Fitting a nanobody to the methyltransferase RsmG

A protein surface that mixes phenylalanines with lysines poses an awkward chemical problem: a binder has to cover greasy rings without leaving nearby charges and backbone groups stranded away from water. The site here is such a surface, on ribosomal RNA small subunit methyltransferase G from Flavobacteriales. The structures and binding changes below are a computational model's predictions, not experimental observations.

Target sequence: MELKKKFPLLSKTQIDKFLLFEKLIKNWNKKVNLISRKDIEFLFERHISYSLSITFFFKFKTATKILDVGTGGGFPGIPLAIFFPNVEFTLIDRTKKKIKVIDSIKEDLKIKNIKTIVGDVKNIKCKFDFILGRAVSKMEKFVPLVKKNILVQKDESGIIYLKGGKLDYEEERFPNLKVFSLKNMFESNFFETKKIVYIPQNDI

Starting nanobody: QVQLVESGGGLVQAGGSLRLSCAASGFTNTGLVRYWYRQAPGKEREWVAAISGVIDYTEYADSVKGRFTISRDNAKNTVYLQMNSLKPEDTAVYYCYVYAGREYWGQGTQVTVSA

Computed backbone of the complex, before any changes:
């Protein structure tokens, strides 16, 4: 009911996948440190819903190619792949154990639109329509790192970034930056300073 | 005060056209995905179209693809639904919708398509 209000076009199957995903992450987190002990108590709010907040503002065409850099426990990539089954997601993380968990979860959820990579994005030559990230204070390192992986298009490509706090670097560097506050999109104080930041390709 | 206000409904003959408007006011974010729904007499409210505020992307229910076009004027914070080649089965109350921390619905505008 509550999920359907925020995301009215979700099917029953997608809702069931989000619920199973929450359960699978909680179980795996007992074995592999995917989520901090403080955050695991608020997993749905702080990681799943936060990941899905991108969908309040963005819809993607079929076969759009998206890279999730430093995906960790599969955030924001797995929630978005459930939400957009016709969008192609590549999830990369340096930690082999984390990628093995993602592969197991992908199989259990029967997700067909995820590809995983163990490695450093600096070694990736592929290009994507959008790059996802959730670093809070290191955008000055992240943008140069992934610039080579963004398709050059006339529109509809760039970096979509989940961030809390200040946007000092971004506001100074990117004239066509778009910022979407999450403060009033959820009831929780967790989102008070949370934002979605979109940096169009032309600014990069 | 947060509001959504629809306008532009009316009576039209089959094959005709109407343009609906949905003006939004009082919302903090102007980039939210905006929706059109409709409800025919005795039926459940059904989704019609959606538009992203950030990138140029639109979606349509199968029943209206190729006939309806959703568009957006960000300066006026207004979303439009251009309805062409109207059919009697398009007769409904049309609602705009947005989620912005809670559900916001307009009051609706009646569209009646006569044979």
């Amino acid at each position: 009911m509550e999920l359907k209000k925020k995301f009215p076009l979700l099917s029953k199957t997608q809702i069931d996948k989000f619920l199973l995903f929450e359960k699978l992450i909680k179980n795996w987190n007992k074995k592999v440190n995917l989520i901090s002990r403080k955050d695991i108590e608020f997993l749905f709010e702080r990681h799943i819903s936060y990941s899905l907040s991108i969908t309040f503002f963005f819809k993607f065409k079929t076969a759009t190619k998206i890279l999730d850099v430093g995906t960790g426990g599969g955030f924001p990539g797995i929630p978005l792949a459930i939400f957009f089954p016709n969008v192609e997601f590549t999830l990369i993380d340096r930690t082999k154990k984390k990628i093995k968990v993602i592969d197991s979860i992908k199989e259990d959820l029967k997700i067909k639109n995820i590809k995983t990579i163990v490695g450093d994005v600096k070694n990736i030559k592929c290009k994507f329509d959008f790059i996802l990230g959730r670093a809070v204070s290191k955008m000055e390192k992240f943008v140069p790192l992934v610039k080579k992986n963004i398709l050059v298009q006339k529109d509809e490509s760039g970096i979509i970034y989940l961030k809390g706090g200040k946007l000092d670097y971004e506001e100074e560097r990117f004239p066509n930056l778009k910022v979407f506050s999450l403060k009033n999109m959820f009831e929780s104080n967790f989102f008070e300073t949370k934002k979605i930041v979109y940096i169009p390709q032309n600014d990069i | 005060q947060v509001q959504l206000v629809e306008s532009g409904g009316g009576l039209v003959q089959a094959g005709g056209s109407l343009r609906l408007s949905c003006a939004a006011s009082g919302f903090t974010n102007t980039g939210l995905v905006r929706y059109w729904y409709r409800q025919a007499p005795g039926k459940e409210r059904e989704w019609v179209a959606a538009i992203s505020g950030v990138i140029d992307y639109t979606e349509y229910a199968d029943s209206v693809k190729g006939r309806f076009t959703i568009s957006r004027d960000n300066a006026k914070n207004t979303v439009y639904l251009q309805m062409n080649s109207l059919k009697p089965e398009d007769t409904a109350v049309y609602y705009c919708y947005v989620y912005a921390g809670r559900e916001y619905w307009g009051q609706g505008t009646q569209v009646t398509v006569s044979a």

Numbering is sequential along each chain, without an antibody scheme. All changes are in the nanobody, and each trial is compared with the parent, the best design so far.

The first trial changes tyrosine 35 to threonine in CDR1 and tyrosine 57 to asparagine in CDR2, for a predicted loss. Tyr35 lies against target Pro8 and Leu9, where threonine makes no lasting contact. Asn57 hydrogen-bonds to the target's Lys59 backbone but gives up its Phe60. Either lost ring could be responsible.

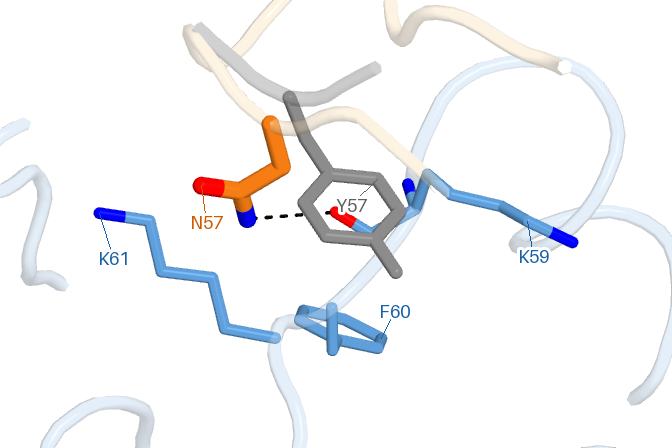
Tyrosine 57 to asparagine near target Lys59, Phe60 and Lys61, with the old side chain gray, the new one orange and the target blue. In every panel, a dashed line is a polar contact in that particular model; the text goes by what most predictions agree on, which may be fewer bonds.

Valine 33 to isoleucine in CDR1, with glutamate 59 to arginine in CDR2, is predicted to be very harmful. Ile33 keeps valine's contacts, including a backbone hydrogen bond to target Phe56. Arg59 loses the salt bridge to target Lys59, so charge reversal is the likelier cause, though it is not isolated.

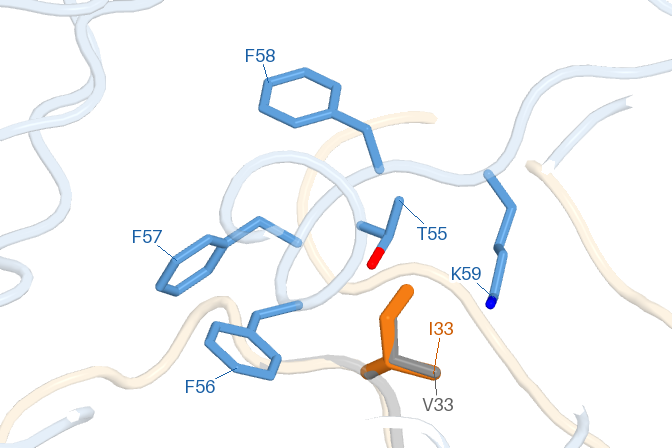
Valine 33 to isoleucine beside target Phe56, Phe57 and Lys59.

Tyrosine 57 to arginine, with tyrosine 99 to histidine in CDR3, scores far below the parent. Arg57 forms a salt bridge with target Asp155 but leaves target Lys59 and Phe60. His99 bonds to the target's Lys6 backbone and keeps its Phe56 but loses Lys5. The new polar contacts apparently cannot replace the tyrosines' packing.

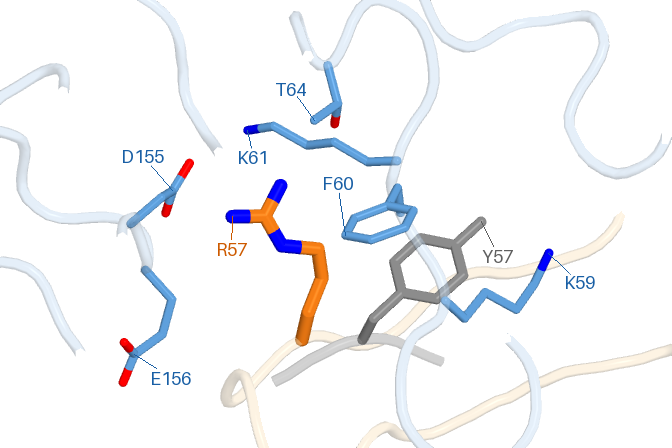
Tyrosine 57 to arginine with target Phe60, Lys61 and Asp155.

Serine 52 to aspartate and tyrosine 57 to lysine, both in CDR2, give a large predicted loss. Residue 52 shifts its hydrogen bond from the target's Phe57 backbone to that of Lys59. Lys57 abandons target Phe60 and sits near target Lys61, where like charges probably repel.

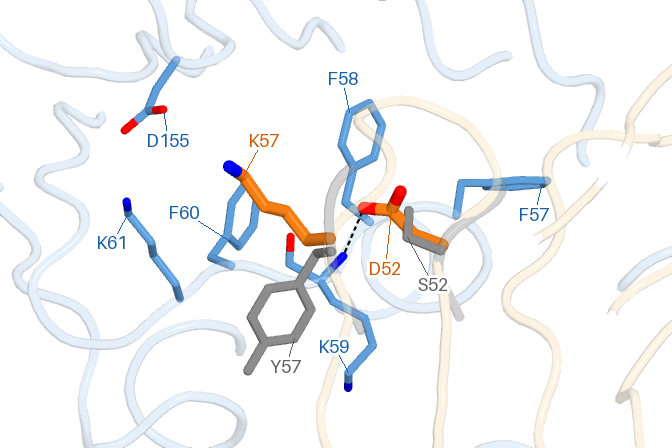
Tyrosine 57 to lysine and serine 52 to aspartate near target Phe57, Lys59 and Lys61.

Glycine 101 to methionine in CDR3 is predicted to be harmless but no help, and is not kept. Glycine only grazes the target, while methionine lies along its Asn184 to Glu187 stretch and forms a backbone hydrogen bond with its Met185. Extra contact need not pay.

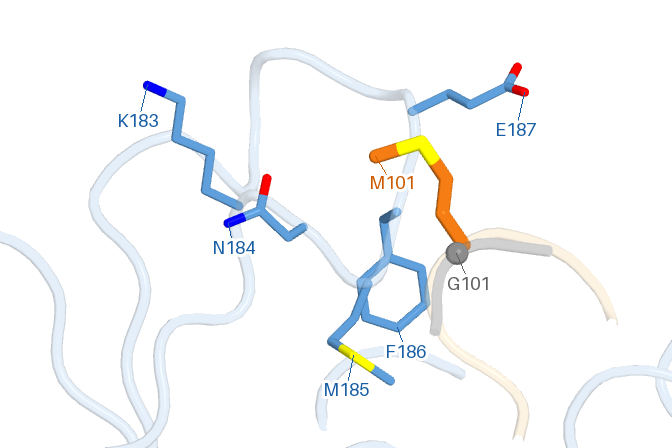
Glycine 101 to methionine along target Asn184 to Glu187.

Serine 52 to asparagine, alone, is expected to enhance affinity and enters the parent. Serine bonds to the target's Phe57 backbone, whereas asparagine bonds to the backbone of target Lys59 and packs against that residue. Binder Ala50 also meets that lysine, while a few contacts elsewhere fade. A short, neutral amide seems to suit this exposed backbone.

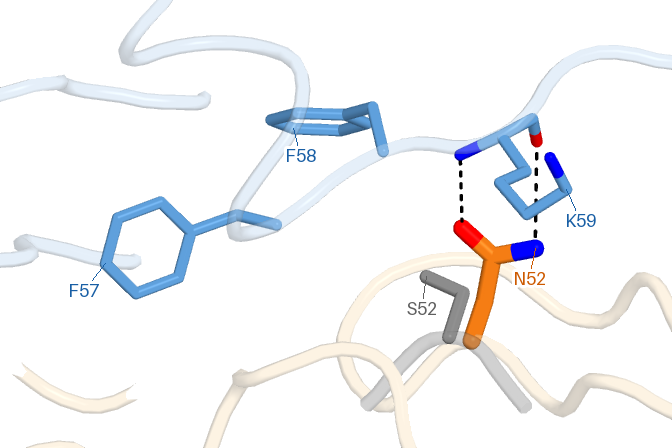
Serine 52 to asparagine beside target Phe57, Phe58 and Lys59.

Glycine 31 to isoleucine in CDR1, with alanine 100 to glutamate in CDR3, is predicted to be very harmful. The original residues only brush the target, near its Phe57 and Met185 respectively. The model cannot place this variant reliably, so no new contacts explain the result.

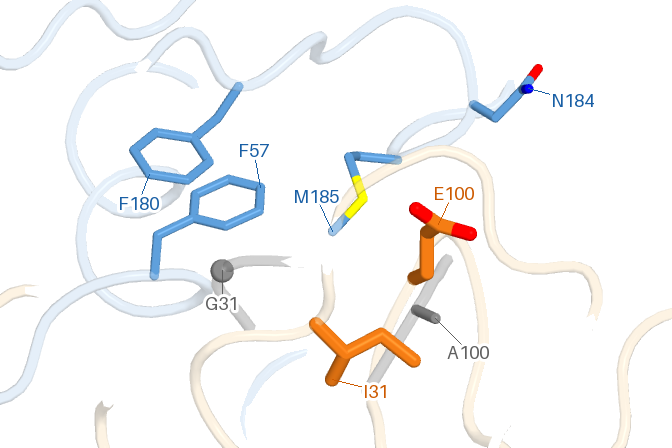
Glycine 31 to isoleucine and alanine 100 to glutamate, with target Phe57, Phe180 and Met185.

Valine 33 to phenylalanine plus tyrosine 99 to leucine is expected to reduce affinity sharply. Phe33 loses the backbone bond to target Phe56, binder Asn52 lets go of target Lys59, and Leu99 misses target Lys6 and Met185. A ring at 33 may displace its neighbours, though the leucine could share the blame.

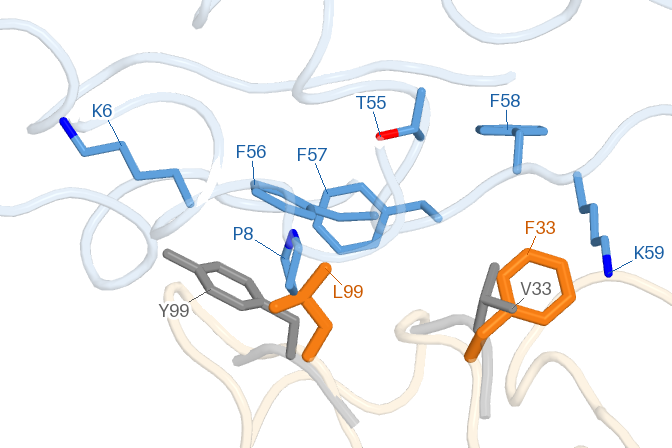
Valine 33 to phenylalanine and tyrosine 99 to leucine near target Pro8, Phe56 and Phe57.

Leucine 32 to alanine in CDR1 is predicted to impair binding. Leucine touches target Phe56, Phe57 and Met185, but alanine reaches only Phe57. This single change suggests that the hydrophobic patch needs more than a methyl group to cover it.

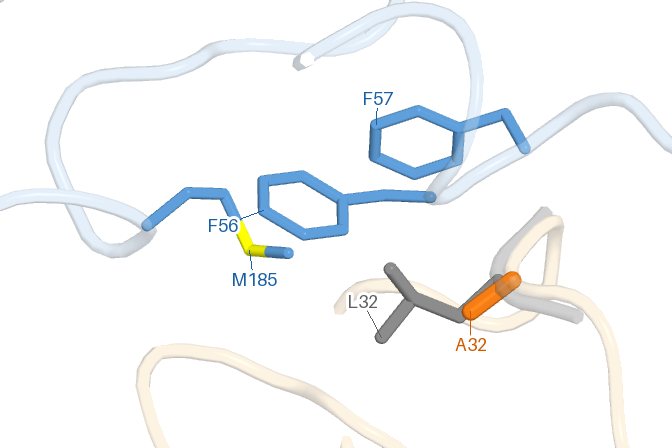
Leucine 32 to alanine at target Phe56, Phe57 and Met185.

Arginine 34 to methionine in CDR1, with aspartate 56 to serine in CDR2, brings a predicted gain, and both carry forward. Neither residue at 34 holds a steady target contact. Ser56 keeps the backbone hydrogen bond to target Glu156 and adds another bond to it. Replacing an acid beside an acid plausibly helps, but the credit cannot be divided.

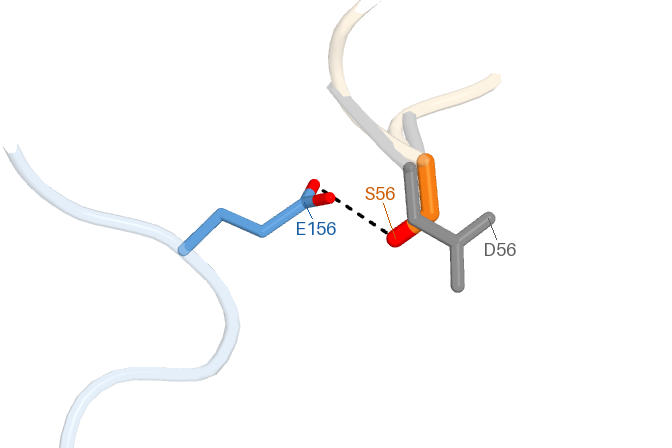
Aspartate 56 to serine next to target Glu156.

Valine 33 to isoleucine, with asparagine 52 to serine, scores below the parent. Ile33 adds packing against target Phe56, but Ser52 returns to the target's Phe57 backbone, and binder Ala50 and Glu59 stop packing against target Lys59. That fits the earlier preference for asparagine, without clearing isoleucine.

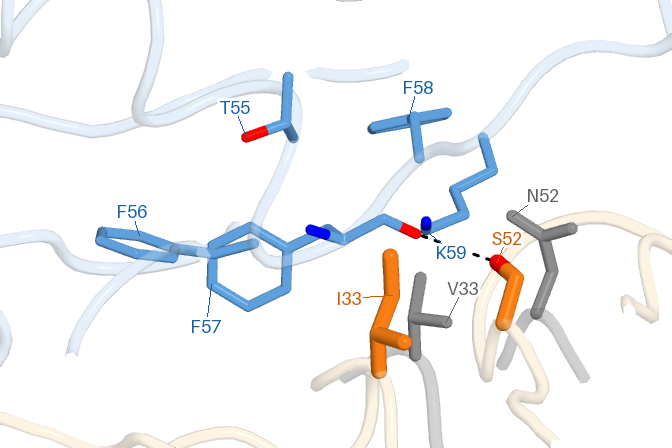
Valine 33 to isoleucine and asparagine 52 to serine along target Phe56 to Lys59.

Leucine 32 to phenylalanine, with tyrosine 97 to asparagine in CDR3, is predicted to improve binding, and this becomes the parent. Phe32 meets the same target Phe56, Phe57 and Met185, perhaps covering them more fully. Tyr97 only skims target Pro8, and Asn97 has no steady partner. The ring is the tempting explanation, but neither change is tested alone.

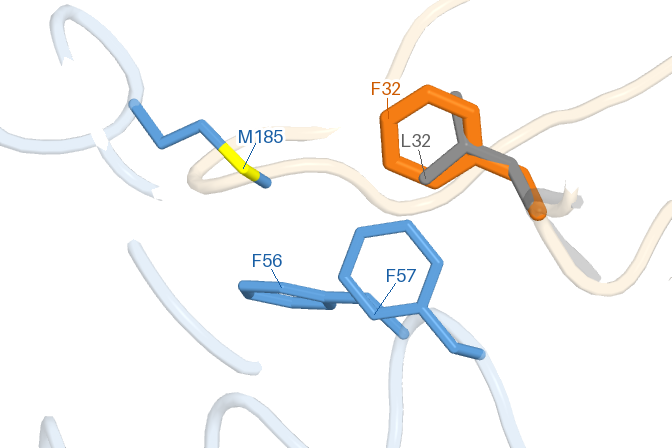
Leucine 32 to phenylalanine against target Phe56, Phe57 and Met185.

Isoleucine 55 to glutamine in CDR2 gives a predicted loss. Both residues touch target Phe58, Phe130 and Glu156, but glutamine loses target Tyr198. A polar amide probably suits this largely aromatic pocket less well than a branched hydrocarbon.

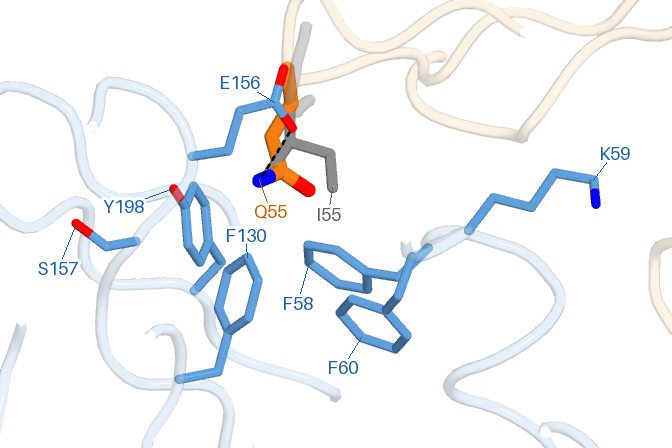
Isoleucine 55 to glutamine among target Phe58, Phe130, Glu156 and Tyr198.

Asparagine 52 to glutamine with tyrosine 57 to phenylalanine is expected to reduce affinity. Gln52 keeps the bond to the target's Lys59 backbone, and Phe57 on the binder still covers target Phe60 and Lys61. Binder Glu59 loses some packing, but the contacts do not clearly explain the result.

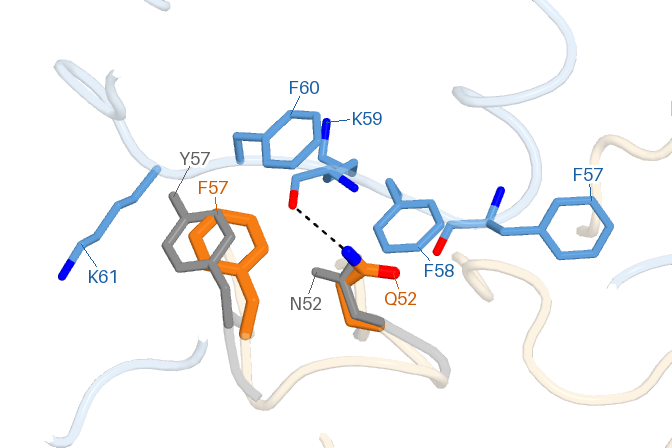
Tyrosine 57 to phenylalanine and asparagine 52 to glutamine along target Phe58 to Lys61.

Tyrosine 99 to tryptophan plus glycine 101 to tyrosine scores below the parent. Trp99 keeps target Pro8, Leu9 and Phe56 and adds Phe7, while Tyr101 settles against target Phe56, Met185 and Phe186, which glycine only brushes. The larger rings may strain CDR3, though the contacts show no obvious fault.

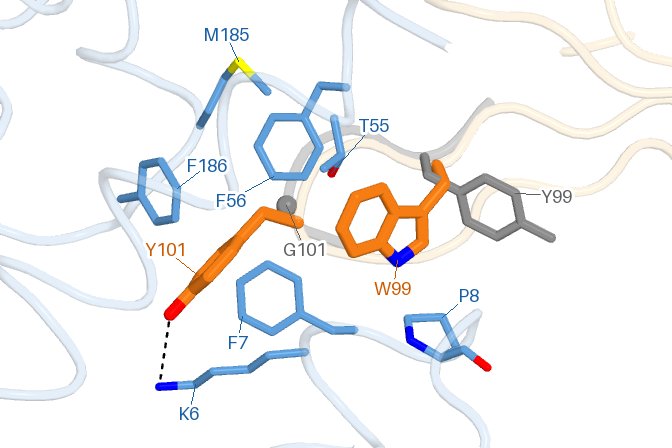
Tyrosine 99 to tryptophan and glycine 101 to tyrosine near target Pro8, Phe56 and Met185.

Glycine 31 to isoleucine with isoleucine 55 to phenylalanine produces a large predicted loss. Ile31 presses against target Phe180, Phe55 keeps isoleucine's partners, and binder Asn52 stops packing against target Lys59. Crowding at either position is plausible.

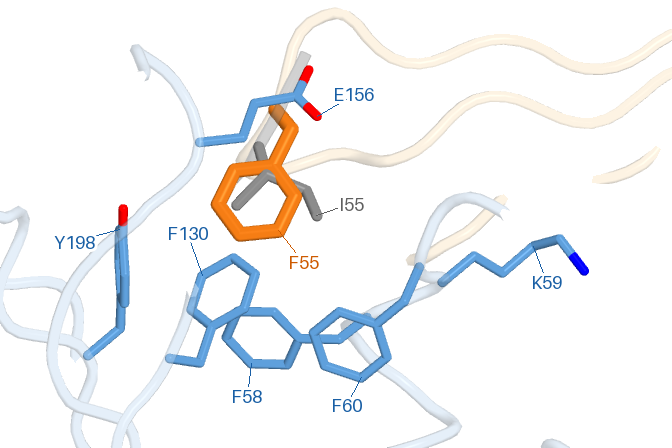
Isoleucine 55 to phenylalanine among target Phe58, Phe130 and Tyr198.

Glycine 31 to alanine with tyrosine 57 to arginine is predicted to be harmful. Ala31 gains contact with target Phe180, while Arg57 loses target Phe60 and brings positive charge near target Lys61. This echoes the earlier lysine, although the loop may also need its glycine.

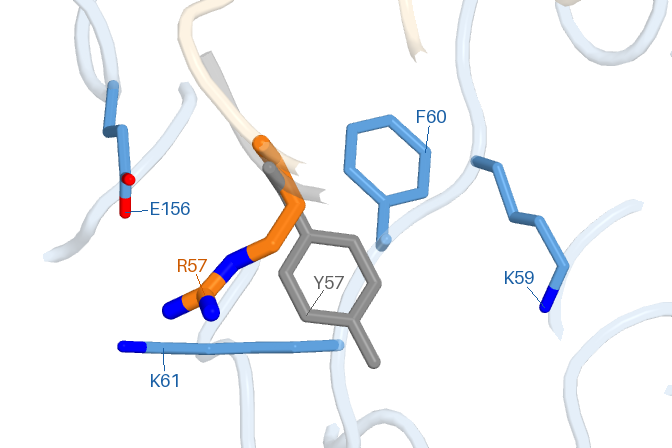
Tyrosine 57 to arginine near target Phe60 and Lys61.

Phenylalanine 32 to tryptophan, with valine 54 to aspartate in CDR2, scores far below the parent, and no trustworthy complex emerges. Val54 normally sits among target Phe58, Lys178, Phe180 and Tyr198. Burying an acid there could be costly, or tryptophan may outgrow its patch, but both are guesses.

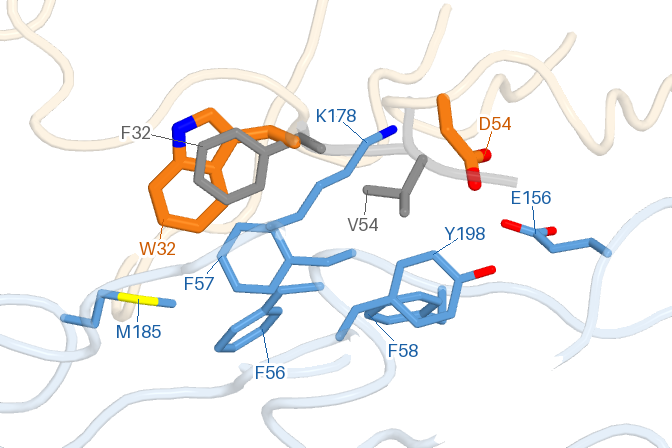
Phenylalanine 32 to tryptophan and valine 54 to aspartate, with target Phe56, Phe57, Phe58 and Tyr198.

The best design overall carries Phe32, Met34, Asn52, Ser56 and Asn97. It scores far above the start, with a confidently modelled interface.

Final nanobody: QVQLVESGGGLVQAGGSLRLSCAASGFTNTGFVMYWYRQAPGKEREWVAAINGVISYTEYADSVKGRFTISRDNAKNTVYLQMNSLKPEDTAVYYCNVYAGREYWGQGTQVTVSA

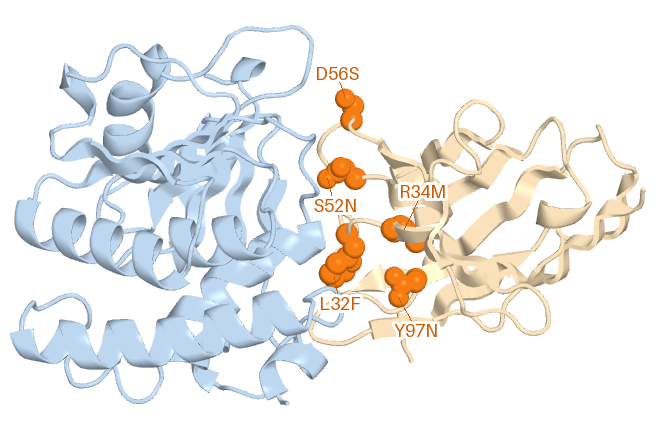
The final complex, target pale blue and binder pale orange, with the changed side chains as orange spheres.

For this target, the predictions favor well-sized hydrophobic side chains on the aromatic patches: phenylalanine at binder position 32 over target Phe56, Phe57 and Met185, and Val54 and Ile55 around target Phe58 and Tyr198. Compact Val33 pairs with the target backbone, while tyrosines at 35, 57 and 99 cover the flanks. Target Lys59 is best met by Asn52 at its backbone and Glu59 at its charge, and neutral Ser56 appears to suit target Glu156.

The predictions argue against shrinking binder residue 32 or making 55 polar. On the weaker evidence of paired changes, they also disfavor positive charge at 57 or 59, an acid at 54, replacing Gly31, and extra bulk at 33, 55 or 99.